# Editing a nanobody against a bacterial cysteine methyltransferase

The target is a bacterial cysteine methyltransferase, or possibly one domain of it. The binding site is mostly helical, with some neighbouring loops, and mixes hydrophobic, polar and charged side chains.

Target sequence: MSFFKEVYRVVKKIPKGKVLSYGQVAAMLGNPRAARQVGWALNGLQKSEKGMTETPWWRVVNKVGYLSIRGDDPTVKFLQRELLEKEGIKVSEEMVVDMDVYGWRQ

Starting nanobody: QVQLQESGGGLVQAGGSLRLSCAGSGRLFGFNNFAWFRQAPGKEREFVSSINWILELTVYRDSVKGRFTIARDNAANAVYLQMNSLKPEDTAVYYCAAFNFMGFFKYWGQGTQVTVSS

Computed backbone of the complex, before any changes:
Amino acid sequence: MSFFKEVYRVVKKIPKGKVLSYGQVAAMLGNPRAARQVGWALNGLQKSEKGMTETPWWRVVNKVGYLSIRGDDPTVKFLQRELLEKEGIKVSEEMVVDMDVYGWRQ
Amino acid sequence: QVQLQESGGGLVQAGGSLRLSCAGSGRLFGFNNFAWFRQAPGKEREFVSSINWILELTVYRDSVKGRFTIARDNAANAVYLQMNSLKPEDTAVYYCAAFNFMGFFKYWGQGTQVTVSS
Repeated sequence: MSFFKEVYRVVKKIPKGKVLSYGQVAAMLGNPRAARQVGWALNGLQKSEKGMTETPWWRVVNKVGYLSIRGDDPTVKFLQRELLEKEGIKVSEEMVVDMDVYGWRQ
Repeated sequence: QVQLQESGGGLVQAGGSLRLSCAGSGRLFGFNNFAWFRQAPGKEREFVSSINWILELTVYRDSVKGRFTIARDNAANAVYLQMNSLKPEDTAVYYCAAFNFMGFFKYWGQGTQVTVSS
């Protein structure tokens, strides 16, 4: 199974209302230094409608809880905030999620 | 090629309303995210609102929530921004933009001026 497919499998396990960091996803895959590559895999979901709807990419944030998904679409962080808030996750004015409250304990 | 054309700008008094339109030529249906941005003189371009067809979500910057409404008209191949309760701070050139689901194709209109007098 490719690294990207392994990332999607782990991300699909994140429960509604919880988040993980990129580093936590990487650690779950046995590659704790691969946080950047996790980000690349999540950016790859934008290549298909099915990927964008079936994998809860919005539940992954950086280690301090900041909404940091990158790409050429400058609106993605606002979309991520709306998706998180619809799940009952509070997002601060600085675009930060409280990892102590919403972090998923694996 | 996709070409975007904004219309509906103009001069309006504070408290007034304007409706901006963004009409597309070409393959507008291949894009899943449309947005309005604005840029005032001496300031950076800022996000105003977006609509995503795949996720069926609308998004607004906080300062325009409750005053602005973004909508799509599939029959007209257009996206609209209804702007109510306008304030002088809303004065800017408003730009329509389209992004596909891959994030590689981004197209911008030429902009339409909105001026809100006190």

Both chains are numbered sequentially, without an antibody numbering scheme. All structures and binding effects here come from computation, not experiment.

At the start, the binder's framework residues Phe37 and Phe47 rest on the target's Pro74 to Phe78 stretch, and its Asp62 forms a salt bridge with the target's Arg81. All three CDR loops add contacts. Each mutant is built on, and compared with, the best design so far, called the template. Edits always refer to the binder.

## 1. L57V

The binder's Leu57, in CDR2, lies against the target's Leu79, Leu83 and Lys86. What happens when it is shortened to valine?

The mutant is predicted to bind better and becomes the template. Val57 keeps only the contact with Leu79, so added contact here cannot explain the gain. A smaller side chain may simply sit more comfortably beside the helix.

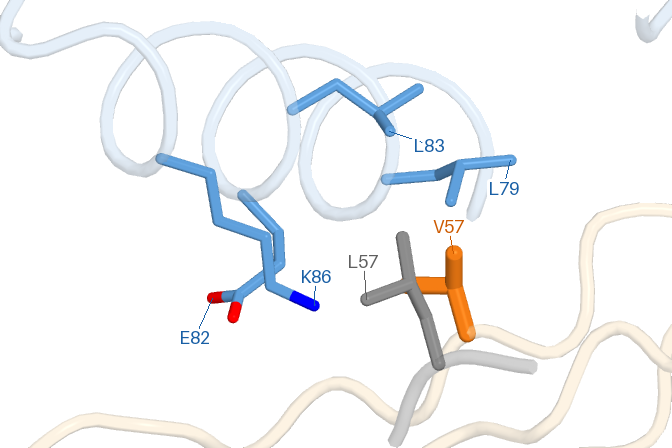
L57V, with the old side chain in gray, the new one in orange, and target residues Leu79, Glu82, Leu83 and Lys86 in blue. Here and below, any dashes link polar atoms that lie close in one sampled model; the text follows the consensus of the predictions, so the two can differ.

## 2. L55I

In this template, Leu55 of CDR2 touches the target's Met52, Thr53 and Leu79. How does its isomer isoleucine compare?

It scores below the template and is dropped. Ile55 holds Leu79 and reaches Leu83, but lets go of Met52 and Thr53. Branching nearer the backbone probably makes it less able to span both sides of this patch.

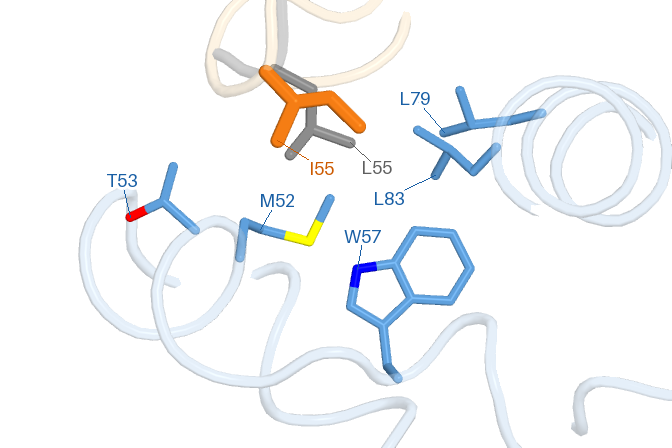
L55I beside the target's Met52, Thr53, Trp57, Leu79 and Leu83.

## 3. I54V + F101L + M102F

Ile54 in CDR2 meets the target's Glu49 and Met52. In CDR3, Phe101 lies on the target's Gln46 and Lys47, and Met102 on its Asn43. What follows from trimming the first two and moving the ring along one position?

The predicted effect is large and positive, and all three edits are kept. Val54 has the same partners as before. Leu101 now meets the target's Trp57, Val76 and Leu79, while Phe102 settles among Gln46, Trp57, Ile69, Arg70 and Val76. The binder's Gly103 adds a backbone hydrogen bond to Arg70. Burying CDR3 in a more hydrophobic pocket is a likely reason, though no single edit can be credited.

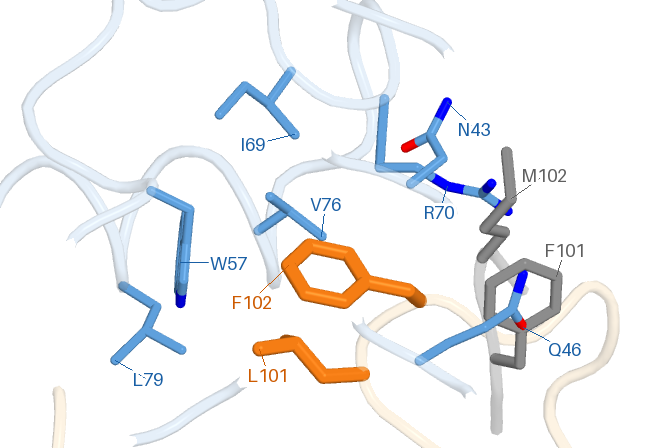
M102F and F101L among target residues including Trp57, Ile69, Arg70, Val76 and Leu79.

## 4. V54L + L55F + G103S + F104S

Val54 touches the target's Glu49 and Met52, and Leu55 its Met52 and Thr53. Gly103 bonds to the target's Arg70, which Phe104 only grazes. How do two larger CDR2 side chains and two CDR3 serines fare?

This mutant is superior by the score and becomes the template. Leu54 adds Thr53, and Phe55 spreads across the target's Thr53, Trp57, Trp58, Leu79 and Leu83. The serines make little contact, and the backbone bond to Arg70 now comes from Phe102. The binder's Leu101 trades Trp57 and Val76 for Met52, its Val57 moves from Leu79 to Lys86, and its Arg61 reaches Phe78. A ring filling the hydrophobic patch by the tryptophans plausibly helps, but the four edits are not separated.

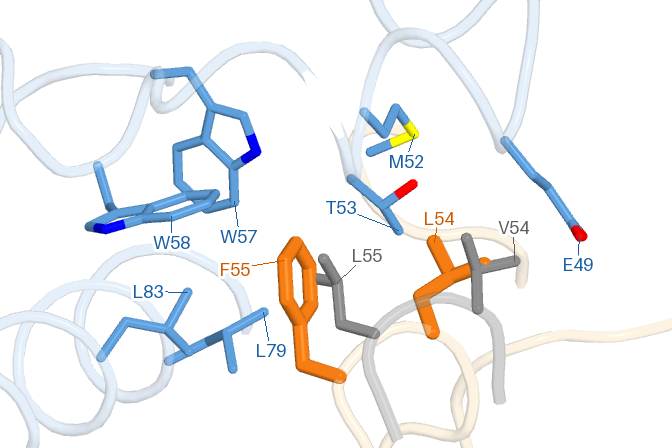
L55F and V54L with the target's Glu49, Met52, Thr53, Trp57, Trp58, Leu79 and Leu83.

## 5. N52V + F55L + V57R + F102K

The binder's Asn52 brushes the target's Leu79, and Val57 rests on its Lys86. Phe55 covers the tryptophan patch, and Phe102 fills the pocket by Ile69. What if both rings go and two positive charges arrive?

The mutant is predicted to bind far worse, so the template stays. The binder shifts position. Val52 and Arg57 touch Leu79, but Leu55 contacts only the target's Met52, and Lys102 finds no lasting partner. Arg57 also sits near the like charge of Lys86. Lost burial and repulsion could both contribute.

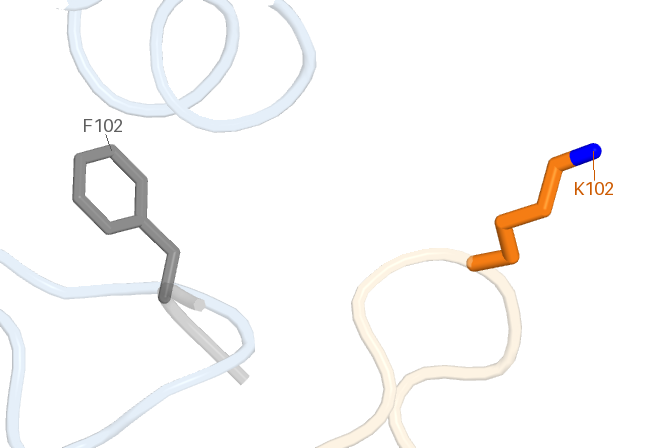
F102K, with the old binder laid onto the new pose and no target residue near enough to draw.

## 6. K106W

Lys106 in CDR3 makes only glancing contact with the target's Asp73 and Thr75. What does tryptophan do here?

It scores far below the template and is set aside. Trp106 does lie against Asp73, Pro74 and Thr75, but the binder moves, and its Phe47, Val59 and Arg61 lose the target's Pro74, Leu79 and Phe78, respectively. The bulky ring may gain local contact by disturbing the wider fit.

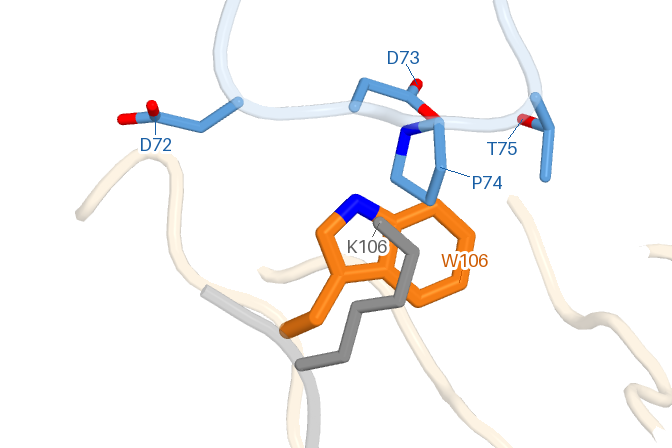
K106W next to the target's Asp72, Asp73, Pro74 and Thr75.

## 7. N52F + F99N + K106W

Phe99 in CDR3 rests on the target's Thr75, which Lys106 skims, and Asn52 lightly touches its Leu79. How does tryptophan at 106 fare with these two companions?

The mutant scores about level with the template, which is retained. Phe52 and Trp106 both contact Thr75, Phe52 also covers Leu79, and Asn99 just reaches Asp73. The heavy penalty of K106W alone is gone, perhaps because removing the ring at 99 makes room, although N52F may play a part.

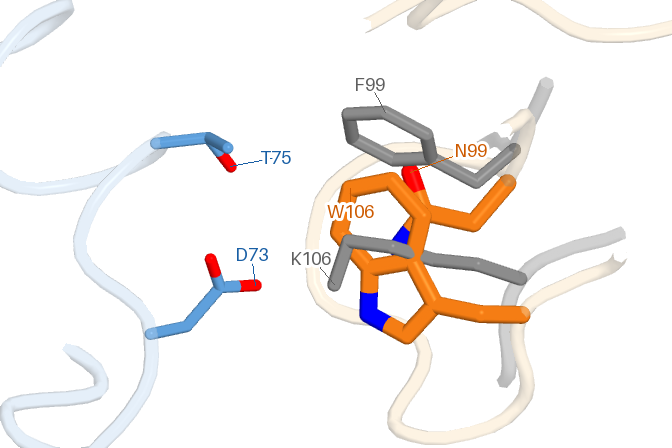
K106W and F99N near the target's Asp73 and Thr75.

## 8. N52F + W53T + T58S

In the binder's CDR2, Asn52 and Thr58 graze the target's Leu79 and Glu82, respectively, while Trp53 has no persistent partner. What comes of editing these three?

The predicted effect is roughly neutral, and nothing is carried forward. Phe52 again meets Thr75 and Leu79, while the binder's Thr53 and Ser58 stay as peripheral as their predecessors. The binder's Val59 loses Leu79, so the new ring may be exchanging one contact for another.

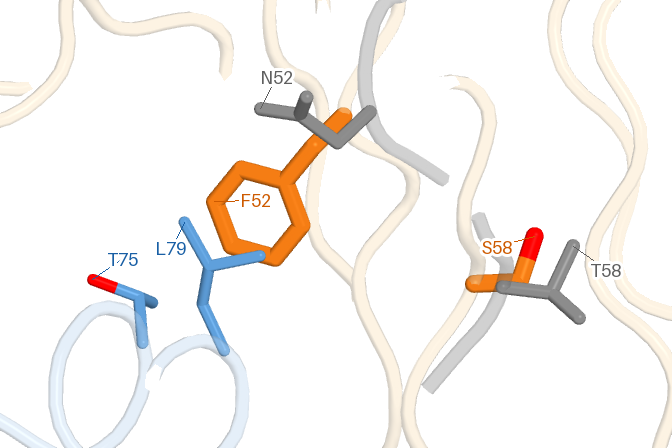
N52F and T58S, shown with the target's Thr75 and Leu79.

## 9. V59W + F99Y + F102W

Val59 in CDR2 sits on the target's Phe78, Leu79 and Glu82. Phe99 touches its Thr75, and Phe102 occupies the pocket. What does enlarging all three do?

The result is far inferior by the score and is discarded. Tyr99 gains a hydrogen bond to Thr75, and Trp102 keeps most pocket contacts, exchanging the target's Met52 for Leu42. However, Trp59 loses Leu79, and the binder's Phe37, Phe47 and Arg61 each lose a contact. The extra bulk may lift the framework away.

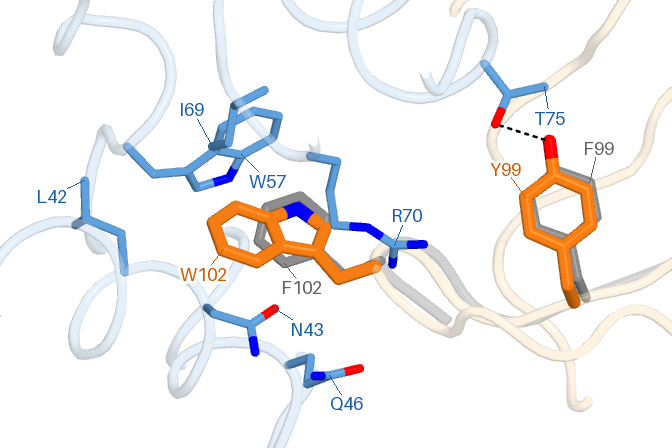
F102W and F99Y with target residues including Leu42, Trp57, Ile69, Arg70 and Thr75.

## 10. N32W + N52Q + V57D + F99V

Asn32 in CDR1 and Asn52 lightly touch the target's Glu49 and Leu79, respectively. Val57 lies on its Lys86 and Phe99 on its Thr75. How does the binder respond to this mix of size and charge changes?

It is predicted to bind much worse, and the template stands. No reliable arrangement of the complex emerges, so contacts cannot explain the drop. Asp57 might pair with Lys86 or be repelled by Glu82, but neither can be established.

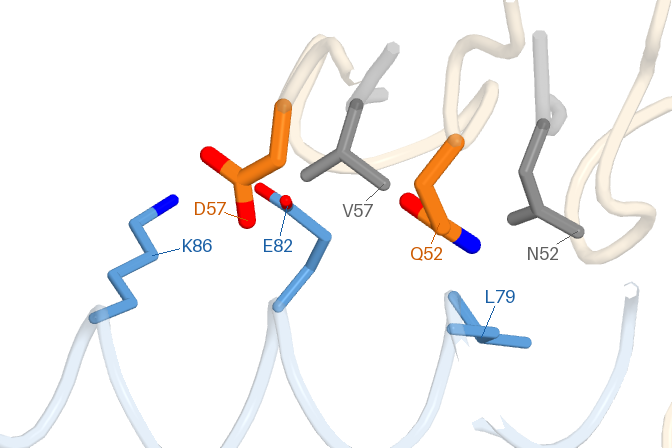
V57D and N52Q with the target's Leu79, Glu82 and Lys86.

## 11. N32H + F55I + F102W

Asn32 skims the target's Glu49, Phe55 covers the tryptophan patch, and Phe102 sits in the pocket, bonded to the target's Arg70. What happens when 55 shrinks while 32 and 102 grow?

The predicted effect is strongly negative, and the edits are dropped. His32 rests on Glu49, but Ile55 misses the target's Thr53 and Leu79. Trp102 reaches Leu42 while losing Met52, Val76 and Arg70, including the hydrogen bond. The binder's Phe37 and Phe47 come off Thr75. Probably neither replacement fits as phenylalanine does, though their shares are unknown.

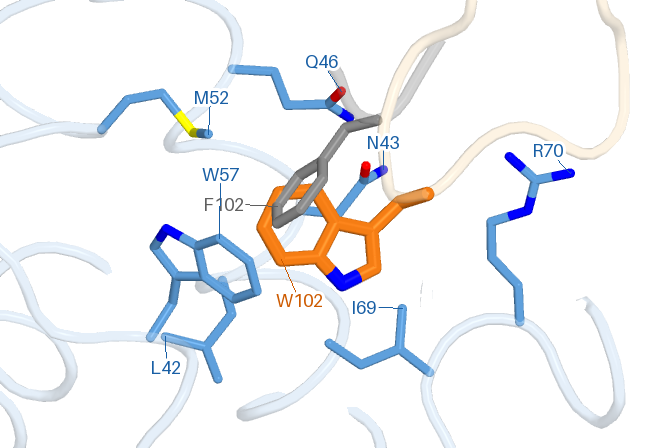
F102W among target residues including Leu42, Met52, Trp57, Ile69 and Arg70.

## 12. F31Y + F99N + N100R + K106W

The binder's Phe31 and Asn100 have no stable partners. Phe99 touches the target's Thr75, and Lys106 brushes its Asp73 and Thr75. What does this combination give?

Predicted binding is essentially unchanged, so the template remains. Tyr31 stays out of contact, Asn99 grazes Asp73, and Arg100 hydrogen-bonds to the target's Gln46, including its backbone. Trp106 takes over Thr75. Both mutants pairing K106W with F99N avoid a penalty, which suggests room for one ring here but not two.

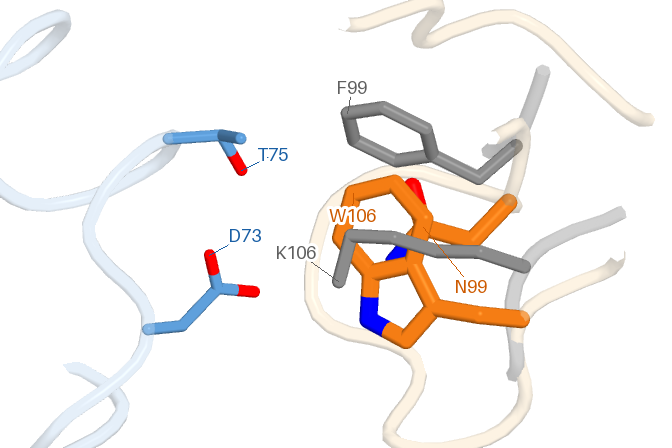
K106W and F99N beside the target's Asp73 and Thr75.

## 13. N100R

Asn100 in CDR3 makes no sustained contact with the target. What does arginine do there on its own?

The mutant scores below the template and is not kept. Arg100 bonds to the backbone of the target's Gln46, while the binder's Arg61 loses Phe78. The new bond may not repay the cost of immobilising and partly desolvating a long, charged side chain.

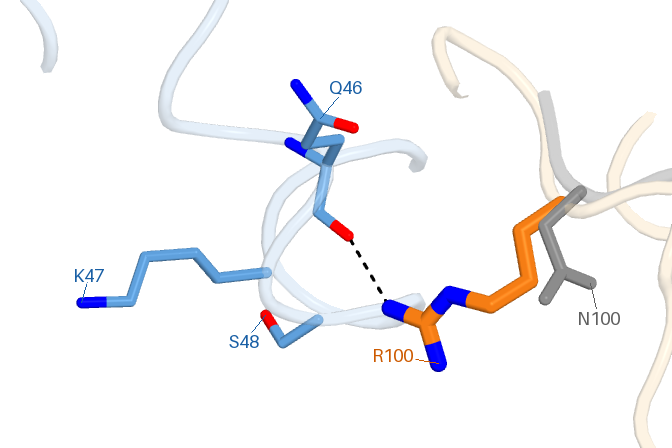
N100R near the target's Gln46, Lys47 and Ser48.

## 14. T58L + L101V + F102T + S103A

The binder's Thr58 grazes the target's Glu82, and Ser103 its Gln46 and Asp73. Leu101 lies on the target's Met52 and Leu79, and Phe102 fills the pocket. What follows from a longer residue at 58 and a smaller CDR3 tip?

The mutant is inferior by the score, leaving the template in place. The binder repositions, with Val101 on the target's Ser48 and Thr102 skimming Gln46 through Ser48. Ala103 has no stable partner, and Leu58 remains marginal. Vacating the pocket is the likely cost, perhaps softened by new hydrogen bonds from the binder's Asn33 to Asp73 and Thr75.

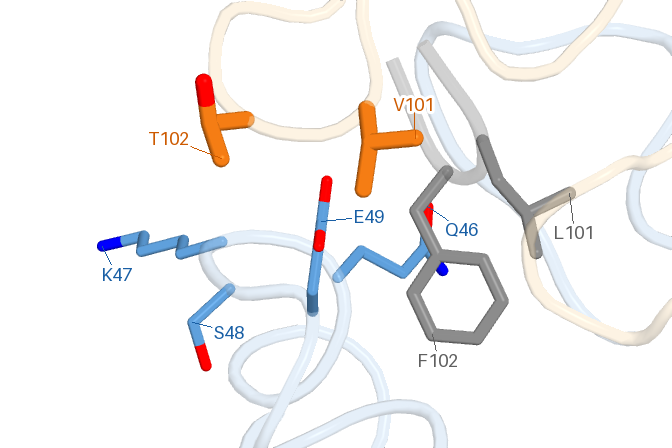
F102T and L101V near the target's Gln46, Lys47, Ser48 and Glu49, with the old binder laid onto the new pose.

## 15. F55T + F99A + L101F + F102L

Phe55 covers the target's tryptophan patch, Phe99 its Thr75, and Leu101 its Met52 and Leu79, while Phe102 holds the pocket. What if three rings are removed and one is placed at 101?

This mutant scores far below the template and is rejected. Its placement on the target is too uncertain to read contacts from. Losing the two most engaged rings is a plausible cause, but remains a guess.

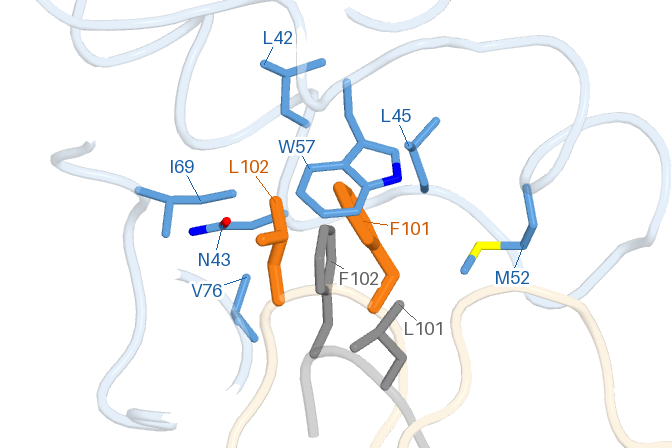
F102L and L101F with target residues including Leu42, Met52, Trp57, Ile69 and Val76.

## 16. L54P + F55Y + F99H + S104L

Leu54 rests on the target's Glu49, Met52 and Thr53, and Phe55 on the tryptophan patch. Phe99 touches the target's Thr75, and Ser104 skims its Arg70. How do more polar rings fare alongside proline and leucine?

The mutant is predicted to bind worse and is not adopted. Tyr55 keeps the whole patch and adds hydrogen bonds to the target's Trp57 and Met52 backbone. His99 and Leu104 keep their predecessors' contacts. Pro54, however, only grazes Glu49 and Thr53, and Phe102 loses Met52. Lost packing or a buried hydroxyl may outweigh the new bonds, so tyrosine's own effect is unresolved.

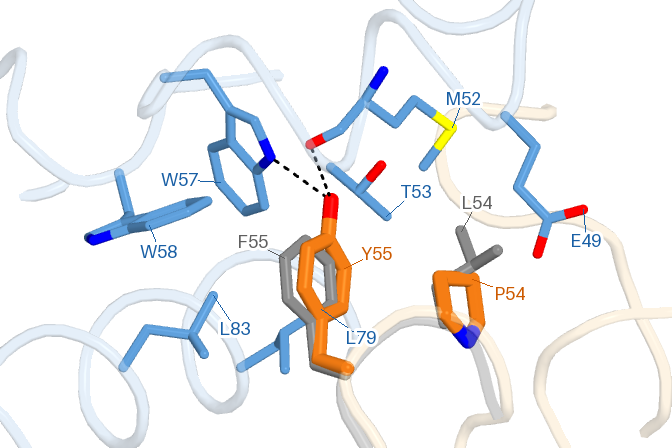
F55Y and L54P with the target's Glu49, Met52, Thr53, Trp57, Trp58, Leu79 and Leu83.

## The best design and what this target favors

Mutant 4 is the best overall. It carries I54L + L55F + L57V + F101L + M102F + G103S + F104S, is predicted to bind far better than the starting nanobody, and has a confidently modelled interface.

Final sequence: QVQLQESGGGLVQAGGSLRLSCAGSGRLFGFNNFAWFRQAPGKEREFVSSINWLFEVTVYRDSVKGRFTIARDNAANAVYLQMNSLKPEDTAVYYCAAFNLFSSFKYWGQGTQVTVSS

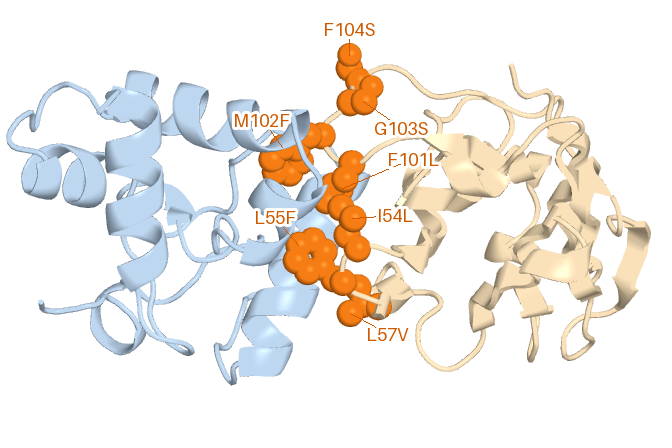
The whole final complex, with the target in pale blue, the binder in pale orange, and side chains that differ from the start as orange spheres.

The predictions favor two phenylalanine anchors on the binder. Phe55 covers the target's Trp57, Trp58, Leu79 and Leu83. Phe102 fills the pocket by Trp57, Ile69 and Val76, with its backbone bonded to Arg70. Every mutant replacing either anchor scores lower, though always alongside other edits.

Around them, the favored design uses aliphatic side chains: leucines at 54 and 101 against the target's Met52, and compact valines at 57 and 59 along the helix bearing Leu79. It keeps the framework's Phe37 and Phe47 on the target's Thr75, Phe47 and Arg61 on its Phe78, and Asp62 paired with its Arg81.

The predictions disfavor isoleucine at 55, arginine alone at 100, and tryptophan at 106 while Phe99 remains. Less certainly, they disfavor charge at 57, tryptophan at 59, and larger, smaller or charged residues at 102. Against this target, they favor filling the two hydrophobic sites without unseating the framework over simply adding contacts or hydrogen bonds.